# Nanobody substitutions against a Pseudomonas DUF2622 protein

The target is a DUF2622 domain-containing protein from Pseudomonas, and the sequence used may represent a single domain. Its site comprises two helical stretches and an adjoining loop. The binder is a 114-residue nanobody (VHH). All structures and binding effects described here are computed, not measured.

Target sequence: MANYMVRVEIFKADSEEYADLHKALEALGLKRTVQGDNGVLRMPPGTYYGASSLGTYELREKVKTIAAPFSYPADPSVFVSESSDWSGWLRLA

Starting nanobody: QVQLVESGGGLVQAGGSLRLSCAASGSIISDNTVGWYRQAPGKQRELVAAIRRSGIIIYADSVKGRFTLSRDNAKNTVYLQMNSLKPEDTAVYYCNVPSDLTYWGQGTQVTVSS

Structure prediction before any mutation:
Amino acid sequence: MANYMVRVEIFKADSEEYADLHKALEALGLKRTVQGDNGVLRMPPGTYYGASSLGTYELREKVKTIAAPFSYPADPSVFVSESSDWSGWLRLA
Amino acid sequence: QVQLVESGGGLVQAGGSLRLSCAASGSIISDNTVGWYRQAPGKQRELVAAIRRSGIIIYADSVKGRFTLSRDNAKNTVYLQMNSLKPEDTAVYYCNVPSDLTYWGQGTQVTVSS
Repeated sequence: MANYMVRVEIFKADSEEYADLHKALEALGLKRTVQGDNGVLRMPPGTYYGASSLGTYELREKVKTIAAPFSYPADPSVFVSESSDWSGWLRLA
Repeated sequence: QVQLVESGGGLVQAGGSLRLSCAASGSIISDNTVGWYRQAPGKQRELVAAIRRSGIIIYADSVKGRFTLSRDNAKNTVYLQMNSLKPEDTAVYYCNVPSDLTYWGQGTQVTVSS
């Protein structure tokens, strides 16, 4: 089980499609928030954080597959990085 | 977990047609984006077509104009009509919803002979 930062870009999506993407990634354990010292903090747009038992390659493939039906006409862009530490300057969620 | 059952595959000559069905229990079909995916031997699984909750339909470039996706809420079923089939369409076809892409059924085999 490791922590990951995941950045996803989809194209030509409306607000309902972004909401559906967020819900699907949350079911995978990837949320748009992180726990800070003073509360829950909001990640920048299209940026997710969470734990997974998958490695970076497998997690990337699952995220790409999840995002595909929400991105058109271009394929989604997906970047996955394993995180051992993080620091942020983020707004309260 | 959501259970989706694929059916309708078979052997067909190039240029022929098949209609695949994706059946689910409850309101899963009407409440979700539903996608059809395919996997040929030695290749990664790829999106073929998806129908969003809004009714907007997306097709992969390789199938545009040949495949038609539709939804029948009375039967809780999504259909993939595949026309003008080519040997390169040969694959196992799966349906799924984005939130449940950790579980794949057995799929339905489509084989297009030349």

Numbering is sequential along each chain and follows no antibody scheme. Initially, the binder's R52 and R53 in CDR2 form salt bridges with target E17 and with E16 and D20, respectively. Binder T33, L47, A50 and I58 gather around target P69, while CDR3 meets target A24, T65, I66 and F70. Each round alters the binder and is compared with the baseline, the best design so far.

## Round 1: L101F

L101F replaces a CDR3 leucine that rests against target T65 and I66. The variant comes out ahead in the prediction and becomes the baseline.

F101 keeps only the I66 contact. Elsewhere, binder R52 gains a hydrogen bond to the target's K12 backbone, I56 reaches target Y72 and P98 reaches target P69, while binder T33 leaves P69 and Q44 loses its hydrogen bond to target Y57. The gain may reflect this wider adjustment as much as the ring itself.

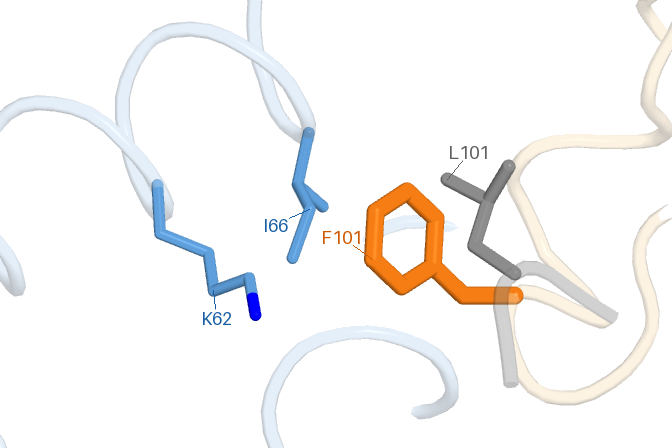
L101F near target K62 and I66, with the old binder overlaid on the new pose, the old side chain gray, the new one orange and target residues blue. The close-ups each come from a single predicted structure, whose polar contacts are dashed; the text goes by what most predictions agree on, which may be fewer bonds.

## Round 2: T102L

T102L changes a CDR3 threonine that only grazes target A27. The modelled interaction gets stronger, and the substitution is kept.

L102 packs against A27. A longer, nonpolar side chain probably covers the alanine's methyl group better than threonine does.

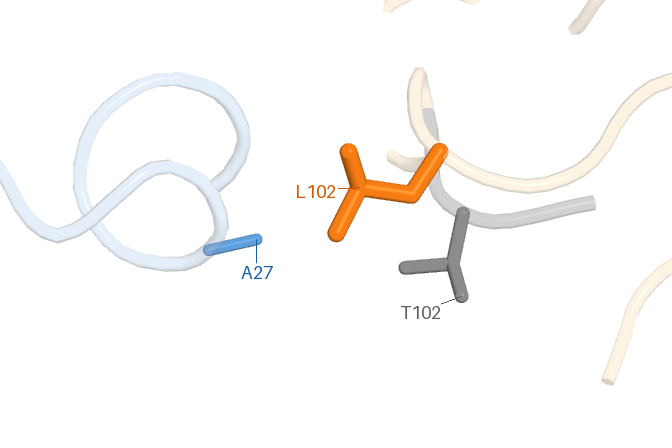
T102L beside target A27.

## Round 3: I56T, P98Y and L102I

Three substitutions enter together. In CDR2, I56 makes marginal contact with target Y72; in CDR3, P98 lies against target P69 and F70, and L102 against A27. The result is a large predicted gain, and all three pass into the baseline.

Y98 spans target A24, I66, P69 and F70 and hydrogen-bonds to the I66 backbone. I102 contacts target A24, A27 and I66, whereas T56 has no stable partner. Binder Y37 and K64 gain hydrogen bonds to the target's T65 backbone and Y72, respectively, and T33 returns to P69. Binder R52 loses its bonds to the K12 and F70 backbones, and S99 loses a contact with target D20. Fuller coverage of the nonpolar surface across both helices is a plausible cause, although this round cannot credit any one substitution.

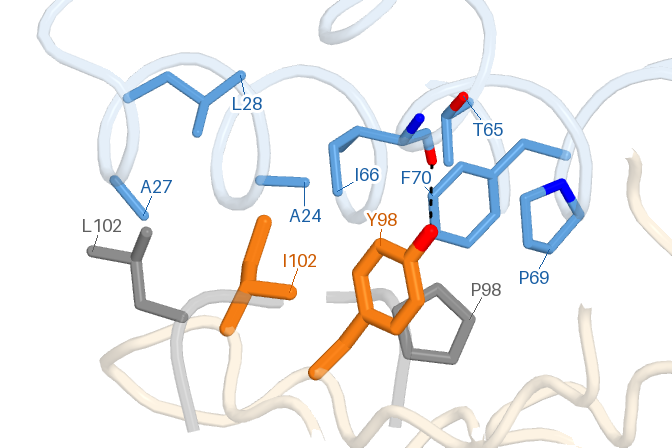
P98Y and L102I among target A24, A27, I66, P69 and F70.

## Round 4: Y98F

Y98F removes the hydroxyl from the tyrosine that contacts target A24, I66, P69 and F70 and bonds to the I66 backbone. The change is predicted to be tolerated, with about the same outcome, so the baseline keeps Y98.

F98 preserves the packing without the hydrogen bond, and binder T33 loses contact with target P69. The ring therefore appears to supply most of this position's value.

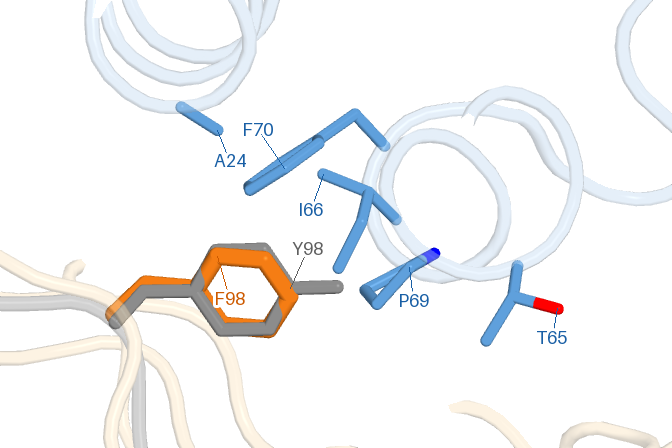
Y98F with target A24, I66, P69 and F70.

## Round 5: R53K

R53K exchanges the CDR2 arginine that forms salt bridges with target E16 and D20. Predicted binding is weaker, and R53 stays.

K53 pairs with D20 alone, and binder I102 loses target A27. Lysine retains the charge, but arginine's broad guanidinium group is probably better at linking both carboxylates.

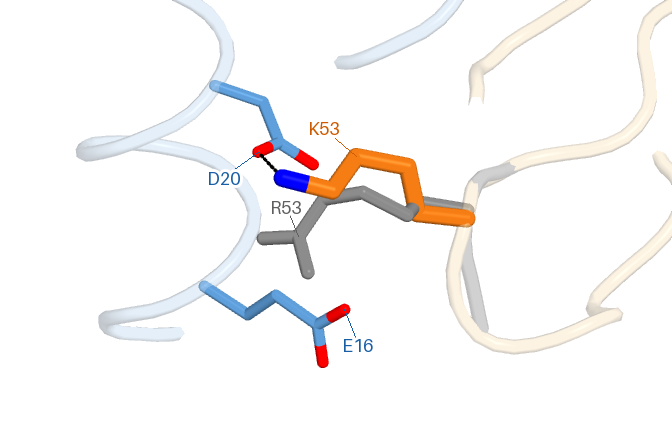
R53K next to target E16 and D20.

## Round 6: I102W

I102W puts tryptophan where isoleucine contacts target A24, A27 and I66. This variant falls far behind in the prediction and is discarded.

No reliable binding arrangement emerges, so new contacts cannot be assigned. The indole may be too bulky for the space at this position.

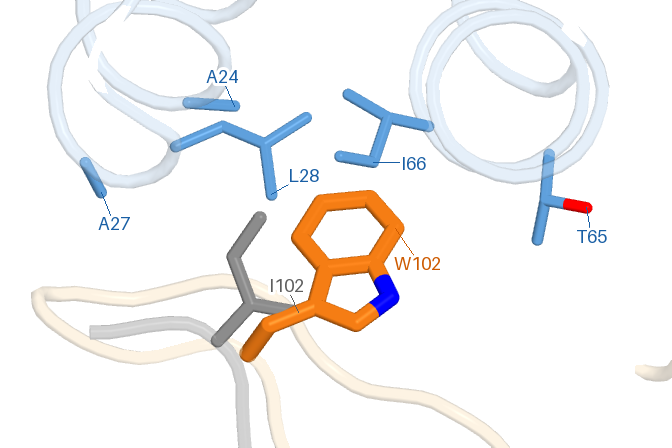
I102W with target A24, A27 and I66.

## Round 7: Y98W

Y98W enlarges the aromatic side chain lying across target A24, I66, P69 and F70. The modelled interaction gets much weaker, leaving the baseline unchanged.

W98 retains only A24 and lacks the backbone hydrogen bond. Aromatic character alone seems insufficient: the fused rings probably cannot settle where tyrosine and phenylalanine do.

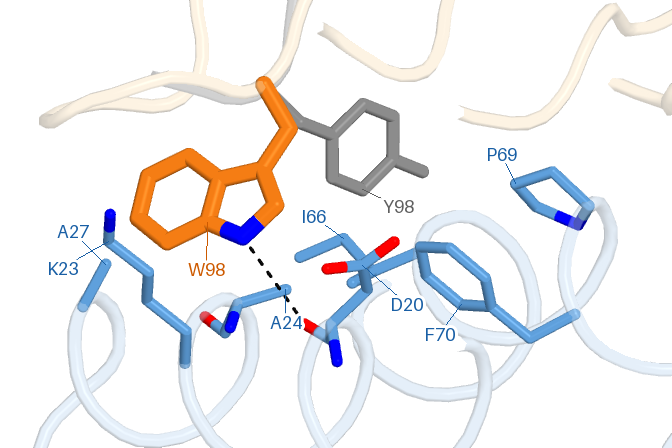
Y98W with target A24, I66, P69 and F70.

## Round 8: Y98V

Y98V places a small, branched residue at the same position, where tyrosine links target A24 to I66, P69 and F70. There is a predicted loss, and valine is not adopted.

V98 reaches only A24, while binder I102 trades target A24 for L28. Valine is nonpolar but likely too short to span the two helices.

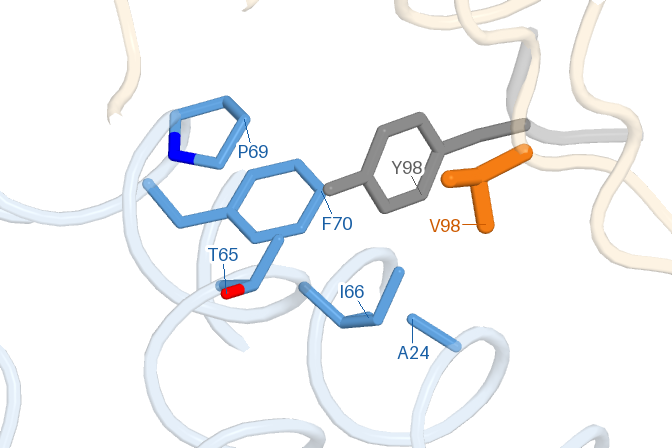
Y98V near target A24, I66, P69 and F70.

## Round 9: I58D

I58D introduces a carboxylate in CDR2, where isoleucine sits against target P69 and Y72. It is predicted to be severely damaging, so I58 remains.

The model finds no dependable placement for the binder. Aspartate probably removes useful nonpolar contact and brings a charge that is costly to bury against these rings.

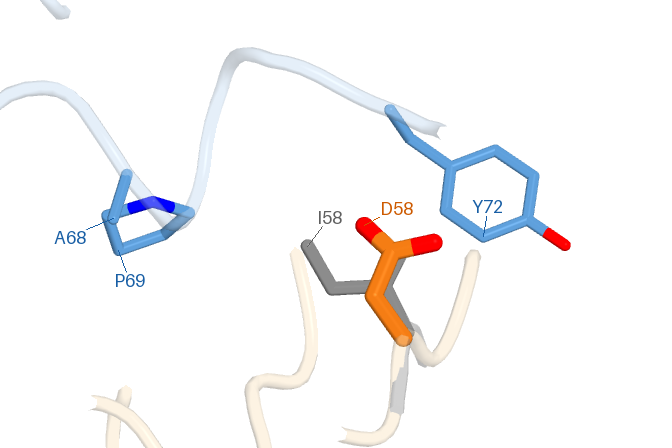
I58D with target A68, P69 and Y72.

## Round 10: R52K, I58T and D100Q

Binder R52 forms a salt bridge with target E17, rests on F70 and hydrogen-bonds to the P69 backbone. I58 contacts target P69 and Y72, and D100 in CDR3 pairs with target K23. With R52K, I58T and D100Q together, predicted binding is far weaker, and none is kept.

K52 retains only E17, T58 retains only Y72, and Q100 merely brushes K23 and A27. Binder T33 also leaves P69. Thinner contact around P69 and the missing K23 salt bridge could both contribute, but this round does not separate them.

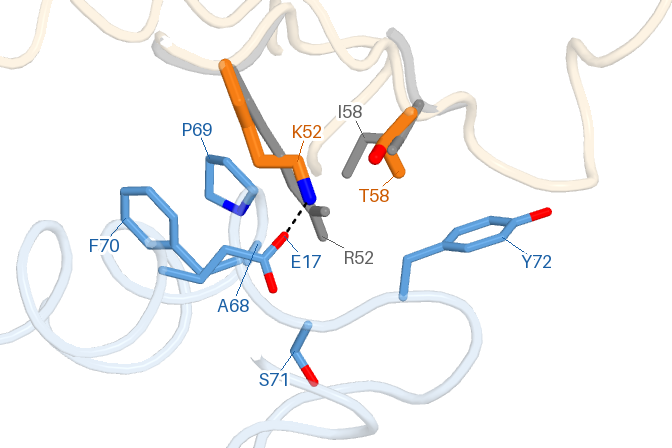
R52K and I58T with target E17, P69, F70 and Y72.

## Round 11: Y98S

Y98S keeps a hydroxyl but removes the ring that covers target A24, I66, P69 and F70. A large predicted loss follows, and the baseline stands.

S98 makes only faint contact with A24 and I66, and binder I102 again shifts from target A24 to L28. Serine presumably leaves the patch unfilled, with its hydroxyl too far away to reach the I66 backbone.

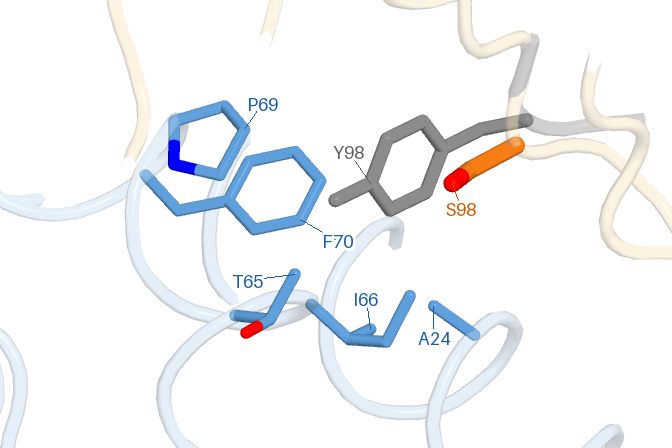
Y98S near target A24, I66, P69 and F70.

## Round 12: Y98N

Y98N substitutes an amide for the tyrosine packed against target A24, I66, P69 and F70. It comes out far behind in the prediction and is set aside.

N98 scarcely meets A24 and I66, and binder I102 makes the same move to target L28. Both serine and asparagine fare worse than valine, suggesting that polarity adds to the cost of a short side chain here.

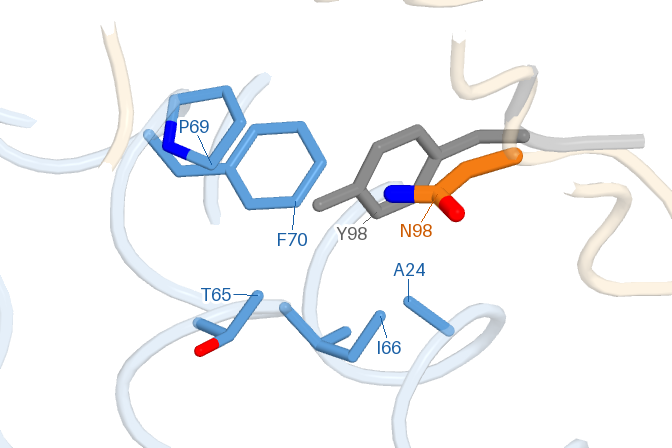
Y98N near target A24, I66, P69 and F70.

## Round 13: N96D, D100G and I102T

These substitutions all lie in CDR3. N96 lightly touches target I66, D100 forms the salt bridge with target K23, and I102 contacts target A24, A27 and I66. The combination is predicted to be highly damaging and is not carried forward.

No trustworthy pose is obtained. A new charge near I66, loss of the K23 partner and reduced nonpolar surface at position 102 are all possible causes, and their shares are unknown.

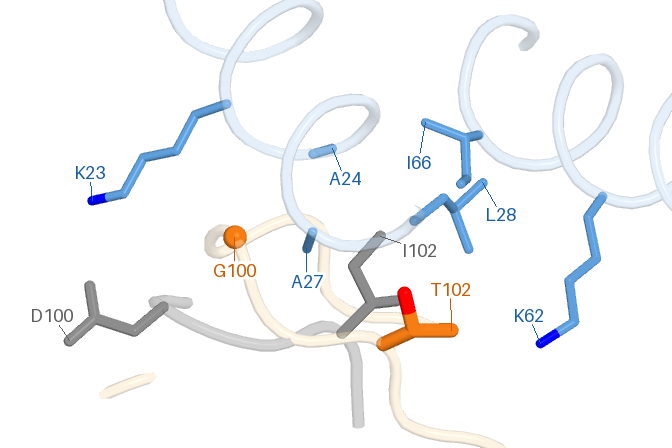
I102T and D100G with target K23, A24, A27 and I66.

## Round 14: R52K

R52K now appears alone, replacing the arginine that engages target E17, F70 and the P69 backbone. The modelled interaction becomes much weaker, so R52 is retained.

K52 keeps the E17 salt bridge but loses the F70 contact and the backbone bond, and binder T33 leaves P69. Arginine's flat, hydrogen-bonding tip apparently does more than supply charge. This substitution could by itself explain the large loss in round 10, leaving the effects of I58T and D100Q unresolved.

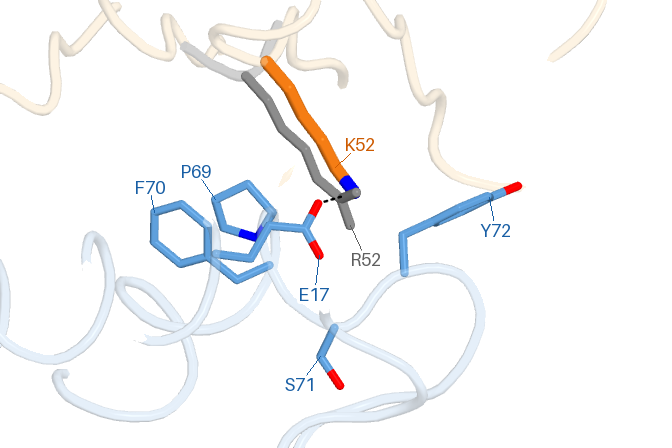
R52K with target E17, P69 and F70.

## Round 15: N96R

N96R puts a long, charged side chain in place of the asparagine that skims target I66. The predicted loss is large, and the baseline keeps N96.

R96 only grazes target T65 and I66, and binder I102 loses target A27. These small changes do not readily explain the result, though an unpaired charge beside the nonpolar patch may be unfavorable.

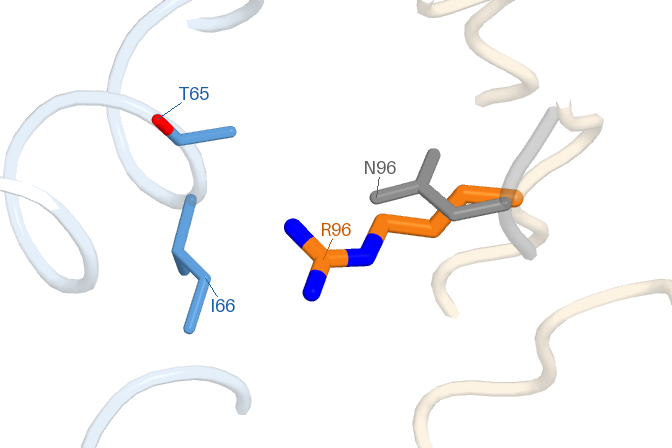
N96R beside target T65 and I66.

## Round 16: I102M

I102M replaces the branched side chain contacting target A24, A27 and I66 with an unbranched, flexible one. Predicted binding is much weaker, and I102 stays.

M102 holds only I66, although binder Y98 gains a hydrogen bond to the target's T65 backbone. Losing both alanines suggests that shape matters here as well as hydrophobicity.

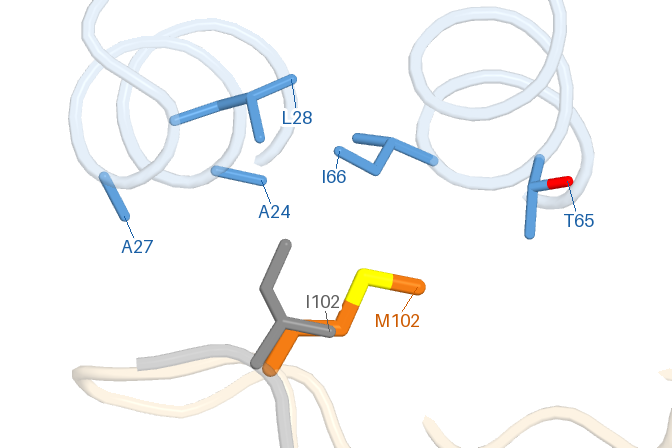
I102M with target A24, A27 and I66.

## Best design and target preferences

The best design is the round 3 baseline, which differs from the start by I56T, P98Y, L101F and T102I. It comes out far ahead of the start in the prediction, and its interface is modelled with confidence.

Final nanobody: QVQLVESGGGLVQAGGSLRLSCAASGSIISDNTVGWYRQAPGKQRELVAAIRRSGTIIYADSVKGRFTLSRDNAKNTVYLQMNSLKPEDTAVYYCNVYSDFIYWGQGTQVTVSS

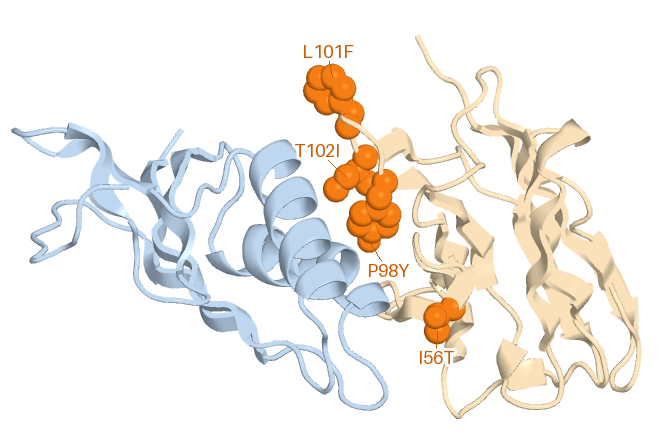
The whole final complex, with the target pale blue, the binder pale orange and side chains that differ from the start as orange spheres.

The predictions favor close coverage of the target's nonpolar patch at A24, A27, I66, P69 and F70. Binder position 98 is best served by a single aromatic ring, either tyrosine or phenylalanine, and position 102 by a branched aliphatic residue, with isoleucine in the best design. Phenylalanine is preferred to leucine at 101, for less clear reasons, and nonpolar I58 suits target P69 and Y72.

Along the acidic stretch formed by target E16, E17 and D20, the predictions favor arginine at both binder positions 52 and 53. Binder D100 pairs with target K23, and framework residues Y37, Q44, L47, K64 and W104 extend the interface, but none is tested individually.

The changes to avoid, according to the predictions, are lysine at 52 or 53, aspartate at 58, arginine at 96, tryptophan or short side chains at 98, and tryptophan or methionine at 102.